# Shaping a nanobody against a Uma2 family endonuclease

The target, a Uma2 family endonuclease from an unclassified Tolypothrix, or possibly one domain of it: MCHWSLVIGHLGFVSNYPLPITYYQTLSEICLIIEVADSSLKLDCEIKGKSYLKARIRDYWVLDVVNCQLQVVREPTDDGYQSEQILSEDETISPLEFPDLRITVLQMLPLVNK

The starting nanobody: QVQLVESGGGLVQAGDSLTLSCAASGRTFFVNGMGWFRQHPGKEREFVASISLRDGSTYYADSVKGRFTISRDDVKNMVYLQMNSLKPEDTAVYYCAAGMLAITTTRPELYIYWGQGTQVTVSS

Backbone model:
């Protein structure tokens, strides 16, 4: 299991982890999913990523709080996510649905991991 | 898993001051940004102020800039909104909000946790 799951939608959000929701209705409103993990939980976030791919979640982030890295996968297809970026602490990303919002990976990390 | 509780609302006269408080409890480890929003009767929620808990930077809606001040107490896990020179148009339910991004964002969808709200009423 990932450490935390954060789900962001147009109507505000929630995460309830673990969450086997009825995804087709709920997931169509989702703009971004962020999973927060340490290195020991990366496999669990990859397993969750397969479910998000099946649901065609367009913007999926995995924040590794131990290595201070952000994995971003996009472009879901029958063959998998076709876009992947791995960002270090000082690098910047914008969510697909909020392109004018520039976020540095450091801004996502818990304050105690600094 | 984070609970936010607002307090300090009430009925005041135009020109008065109020301080709102927001207490955060629970698993606040990933709470890196906080803000205040308000909802006027019959309207959508609108942004008031935000603060990044990483560097203390703040941002304000134009309608409150110079009158309202957002601040924090990291030891108590509290965020405050000092509201000075209150006007009748400041009448609203005020909501505290918290999110994982250490940024000053105006976008309600980037705040994950929300309080129940506290009423502020400013009489003319």
């Amino acid at each position: 299991m990932c450490h935390w799951s954060l789900v962001i939608g147009h109507l505000g959000f929630v995460s309830n982890y673990p969450l086997p929701i009825t995804y087709y209705q709920t997931l169509s409103e989702i703009c971004l999913i962020i999973e927060v993990a340490d290195s020991s939980l990366k496999l669990d976030c990859e397993i969750k990523g397969k479910s998000y791919l099946k649901a065609r979640i367009r913007d999926y982030w995995v924040l590794d709080v131990v290595n201070c890295q952000l994995q971003v996968v996009r472009e879901p297809t029958d063959d998998g996510y076709q876009s992947e970026q791995i960002l270090s602490e000082d690098e910047t990303i914008s969510p697909l649905e909020f392109p004018d919002l520039r976020i540095t990976v450091l801004q996502m990390l818990p304050l105690v991991n600094k | 898993q984070v609970q936010l509780v607002e307090s300090g609302g009430g009925l005041v006269q135009a020109g008065d001051s109020l301080t709102l408080s927001c207490a955060a409890s629970g698993r606040t480890f990933f709470v890196n940004g906080m803000g205040w929003f308000r909802q006027h009767p019959g309207k959508e929620r609108e942004f008031v102020a935000s603060i990044s808990l990483r560097d203390g930077s703040t941002y304000y809606a134009d309608s409150v800039k110079g009158r309202f001040t957002i601040s924090r107490d990291d030891v108590k896990n509290m965020v405050y909104l000092q509201m000075n020179s209150l006007k009748p148009e400041d009448t609203a339910v005020y909501y505290c909000a918290a999110g994982m991004l250490a940024i000053t964002t105006t976008r309600p969808e980037l705040y994950i946790y929300w309080g129940q709200g506290t009423q502020v009423t400013v009489s003319s």

The site is largely hydrophobic. Target strand residues W4, L6, I34 and V36 form a patch with M108, which belongs to a short helix spanning L106 to M108. That helix and the following loop, L109 to L111, offer backbone groups for hydrogen bonding, while target loops carrying F13, F98 and L101 extend the surface. The nanobody reaches target W4 and P110 with CDR1, the helix end with CDR2, and most of the rest with CDR3.

Numbering runs sequentially along each chain rather than following an antibody scheme, and residues are the binder's unless assigned to the target. All structures and effects on binding are computed, and none has been tested experimentally.

## The helix end and the F98 loop

The R54F mutant, altered in CDR2, should bind less avidly than the starting design, which remains the current lead. R54 hydrogen-bonds to the backbone of target L106 and L109 and lies against target L106 and L111. A phenyl ring cannot donate those bonds, which may be why the variant finds no reliable pose.

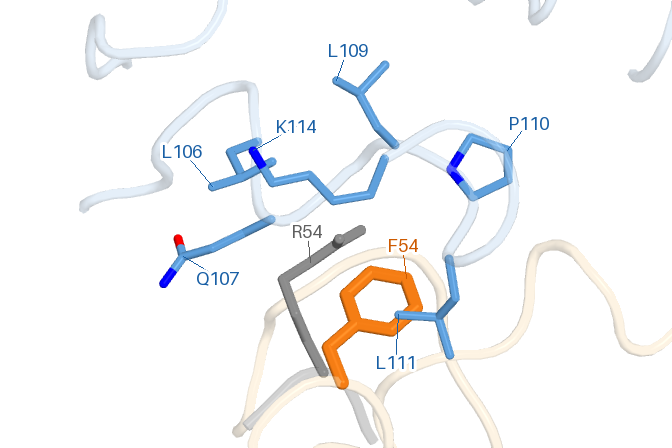
R54F laid onto the earlier pose near target L106, L109 and L111, with the old side chain gray, the new one orange and target residues blue. The close-ups each come from a single predicted structure, whose polar contacts are dashed; the discussion ignores those that don't recur across predictions.

With L53T in CDR2 and R107T in CDR3, the modeled binder appears to bind less tightly, and neither swap is kept. L53 only grazes target L111, whereas R107 rests on target F98 and forms a salt bridge with target D100. Threonine is short and uncharged, but the variant's placement is uncertain and the two effects cannot be separated.

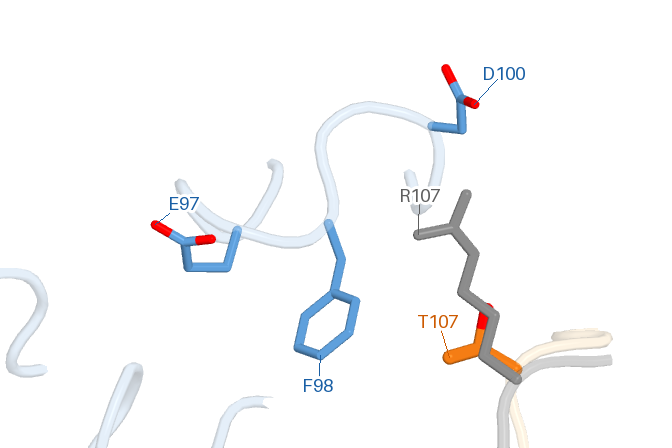
R107T beside target E97, F98 and D100.

## CDR3 across the strand patch and its edges

With F29K in CDR1 and M100F in CDR3 in place, predicted binding rises, and this variant becomes the current lead. K29 leans on target P110 as F29 did. F100 keeps methionine's contacts with target L6 and M108 and adds target W4. Nearby, N32 gains hydrogen bonds to the backbone of target Q107 and M108, while A102 loses its hold on target Q107. Fuller aromatic packing is a plausible cause, although neither swap is tested alone.

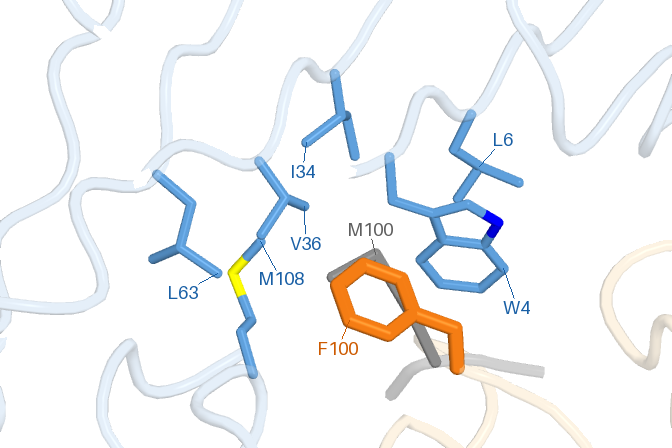
M100F among target W4, L6, V36 and M108.

Against the current lead, the R107P variant loses on predicted affinity and is dropped. Proline retains target F98 and picks up target L101, but gives up the salt bridge to target D100. In this background, the added packing apparently fails to pay for the lost charge pair or the stiffer backbone.

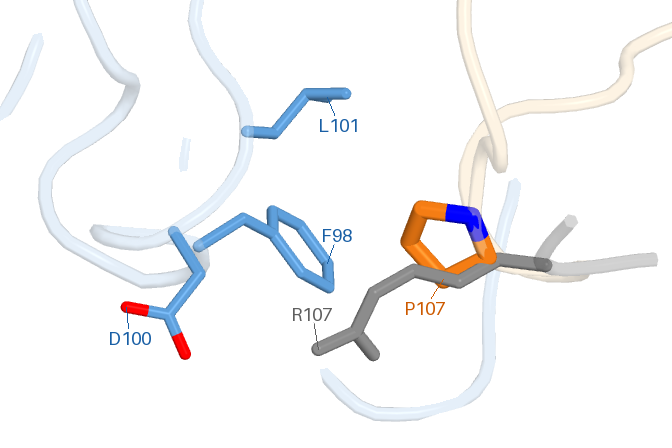
R107P beside target F98, D100 and L101.

After the CDR3 swap I103Y, computed affinity holds about level, so the lead is unchanged. Tyrosine lies against target Q107, as isoleucine does, and adds a hydrogen bond to it. Such a bond may gain little when both partners could bond to water instead.

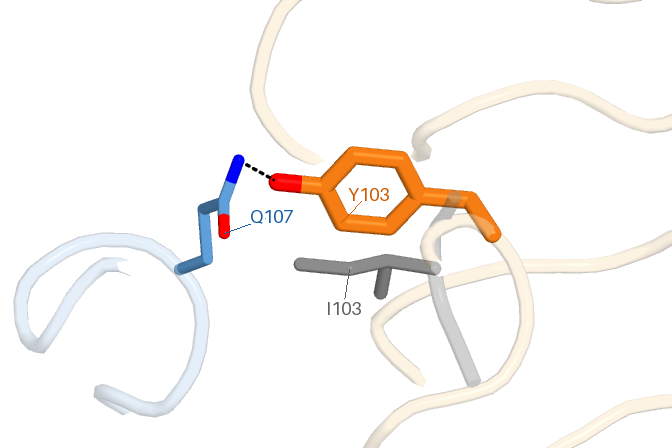
I103Y next to target Q107.

The F100K mutant should bind less avidly than the current lead, and F100 stays. Lysine still reaches target W4 but loses target L6 and M108. The pose shifts, and N32 loses its bonds to the target helix, although A102 regains target Q107. A charged tip is probably a poor match for this greasy patch.

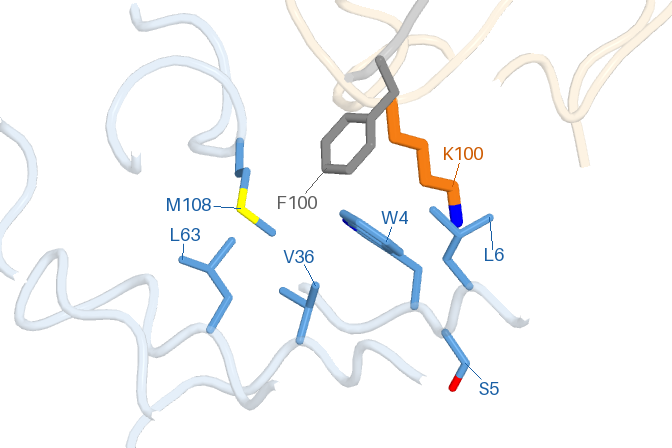
F100K among target W4, L6 and M108.

With R107P and E109A together in CDR3, the binder is predicted to bind less tightly, and both are discarded. Here proline makes no lasting contact, so the salt bridge and the packing on target F98 both go. A109 preserves glutamate's main-chain bond to target F13 and its contact with target G12, but no longer reaches target L11. Since R107P alone already loses in this background, the cost of E109A is unclear.

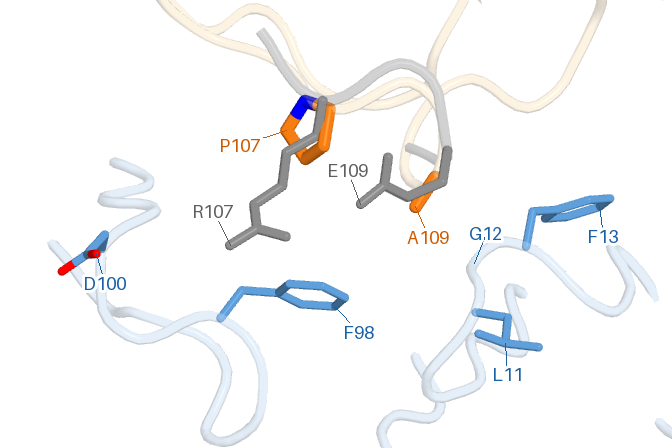
E109A and R107P with target L11, G12, F13, F98 and D100.

With the CDR3 swap L101F in place, modeled binding rises, making this the current lead. The leucine touches target L6, whereas the phenylalanine settles against target I34, I103 and M108. The larger ring likely fills this hydrophobic surface better, enough to outweigh the loss of N32's bond to the backbone of target M108.

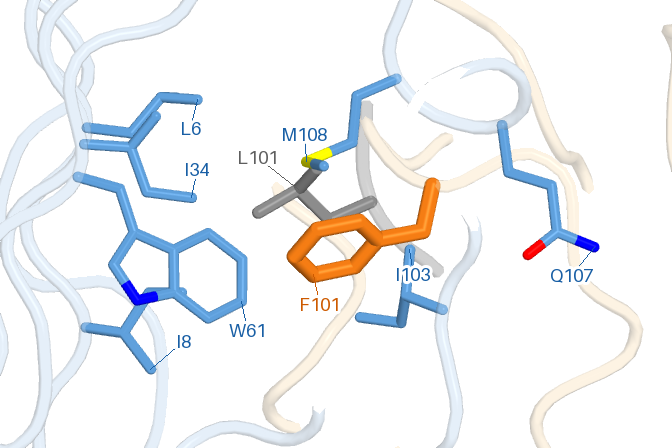
L101F among target L6, I34, I103 and M108.

## Around the helix and the flanking loops

Against the current lead, the variant with N32L in CDR1 and L53P in CDR2 roughly ties on predicted affinity and is not adopted. In the lead, N32 only brushes target Q107 through L111, and L53 brushes target L111. Neither replacement makes a steady contact. F30 and V31 gain packing along that stretch while K29, F30 and F100 lose other contacts, so the changes may cancel.

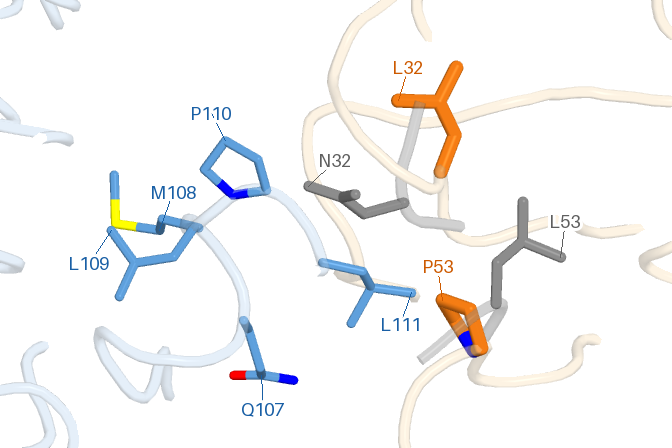
N32L and L53P along target Q107 through L111.

As a result of N32Q in CDR1 and L110D in CDR3, predicted affinity decreases sharply, and the pair is rejected. No dependable pose emerges. N32 makes only glancing contact in the lead, but L110 sits against target L101, so I suspect the carboxylate placed on a hydrophobic surface. The pair alone cannot prove that.

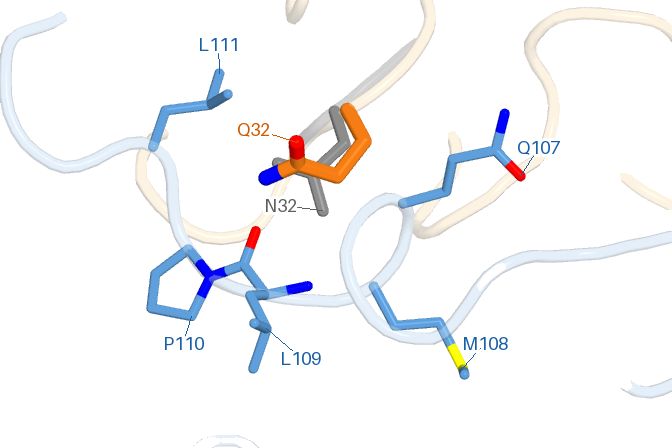
N32Q laid onto the earlier pose beside target Q107 through L111.

The L110K mutant should bind far less avidly than the current lead, so L110 stays. Replacing the leucine that meets target L101 is enough by itself to leave the model without a convincing pose. Both charges have now fared badly here, which suggests that the position needs a nonpolar side chain.

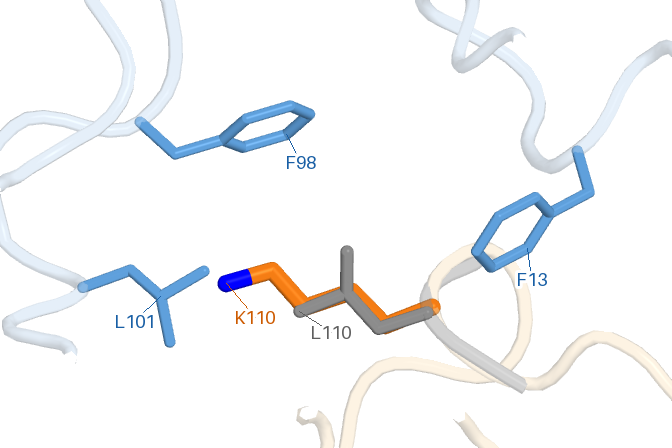
L110K laid onto the earlier pose near target F13, F98 and L101.

With A102G in CDR3, the modeled binder appears to bind more tightly, and it becomes the current lead. Glycine keeps the main-chain bond with target Q107 and trades alanine's packing for a further hydrogen bond from its backbone to that residue. N32 also bonds to the backbone of target L109, and R54 reaches target Q107. Glycine's flexibility may let the loops settle against the helix.

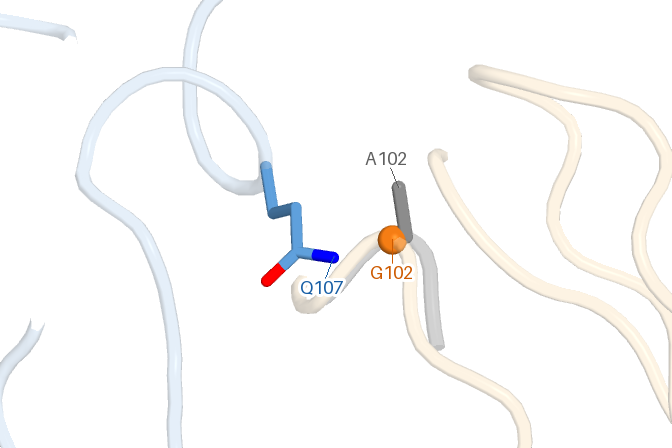
A102G next to target Q107.

With the CDR1 swaps F30W and N32T in place, computed binding falls, and the lead stands. Tryptophan retains target W4, V36 and P110 but loses target V65, while threonine lacks the bond to target L109. F100 also loses target L6, I34 and V36, some of which F101 picks up. The bulkier ring may disturb neighboring packing, but either swap could be responsible.

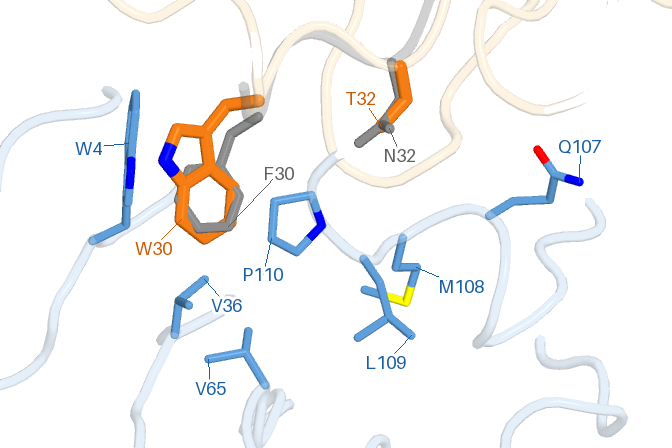
F30W and N32T with target W4, V36, V65, L109 and P110.

Against the current lead, the variant with R54M in CDR2 and I112L in CDR3 loses heavily on predicted affinity and is set aside. It cannot be placed with confidence. Methionine, like phenylalanine earlier, cannot reproduce arginine's bonds to the backbone of target L106 and L109. I112 lies on target F13 and N16, however, so its altered branching could contribute too.

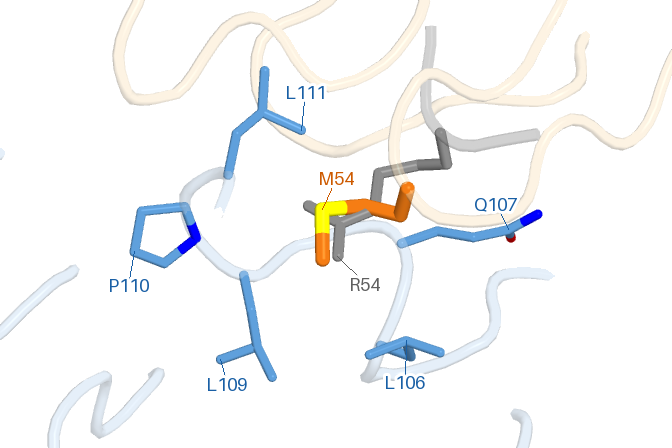
R54M near target L106, Q107, L109 and L111.

As a result of R107N, expected affinity decreases, and the swap is dropped. In this lead, arginine rests on target F98 without the salt bridge, and the shorter asparagine scarcely reaches that ring. E109 also loses target F98, and G102 loses its extra bond to target Q107. This suggests that position 107 contributes through packing, beyond any effect of charge.

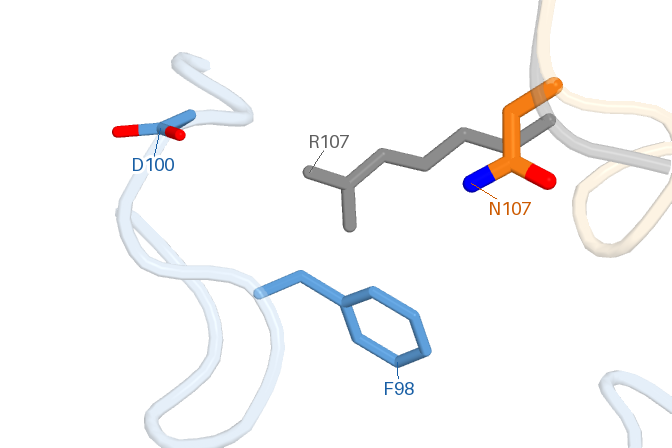
R107N beside target F98 and D100.

The L53I mutant should bind less avidly than the current lead, so CDR2 keeps its leucine. Isoleucine makes fuller contact with target L111, yet N32 loses its bond to target L109. Branching close to the backbone might nudge the adjacent loop, but the contacts do not clearly explain the result.

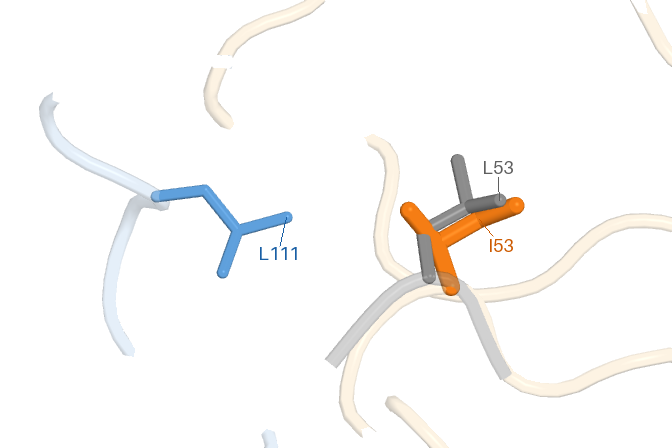
L53I next to target L111.

With G102A and R107P in CDR3, the binder is predicted to bind more tightly, and both swaps are kept. The restored alanine again lies against target Q107 and retains the main-chain bond, while proline exchanges arginine's contact with target F98 for target L101. I103 gains target Q107, and E109 gains target L11 and a main-chain bond to target F13, although K29 and N32 lose bonds to the target backbone.

Because position 102 has reverted, this variant differs from the earlier L101F lead only by proline. The same swap that loses before F101 is present therefore helps afterward, perhaps because a rigid residue suits the repacked CDR3.

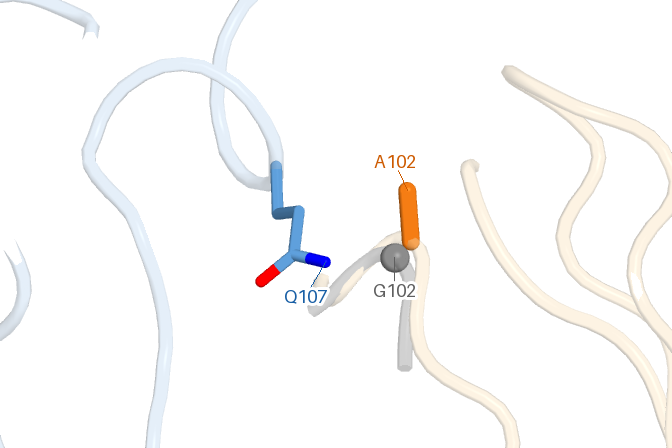
G102A next to target Q107.

## The interface as a whole

The best design overall carries F29K, M100F, L101F and R107P. It is predicted to bind far better than the start, with a confidently modeled interface.

Its sequence: QVQLVESGGGLVQAGDSLTLSCAASGRTKFVNGMGWFRQHPGKEREFVASISLRDGSTYYADSVKGRFTISRDDVKNMVYLQMNSLKPEDTAVYYCAAGFFAITTTPPELYIYWGQGTQVTVSS

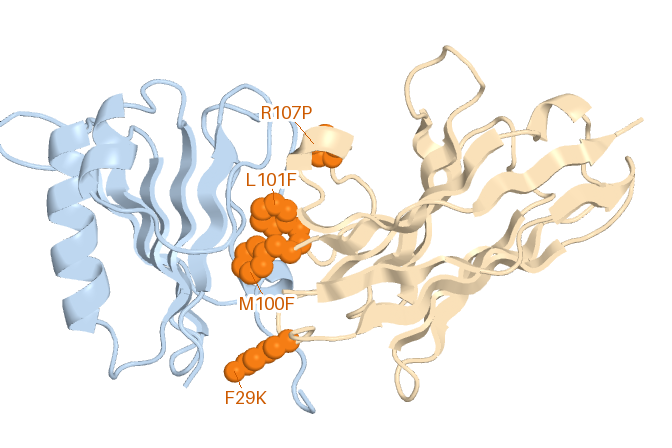
The final complex, with the target pale blue, the binder pale orange and side chains that differ from the start as orange spheres.

The predictions favor an aromatic center: F30 on target W4, V36 and P110, F100 across the target's strand patch and M108, and F101 against target I34, I103 and M108. Nonpolar side chains extend it, with L110 now on target I8, G12 and F98, and I112 on target W4, L6 and F13.

The favored polar contacts mostly address the target's backbone. Arginine at 54 bonds to target L106, L109 and P110, a small residue at 102 pairs its main chain with target Q107, and E109 does the same with target F13. Position 103 accepts isoleucine or tyrosine, while the choice between arginine and proline at 107 depends on the rest of CDR3.

The models argue against charge at 100 or 110, hydrophobic replacements for R54, and short polar residues at 107. They also favor judging each swap in its current background, since one added contact need not improve the interface as a whole.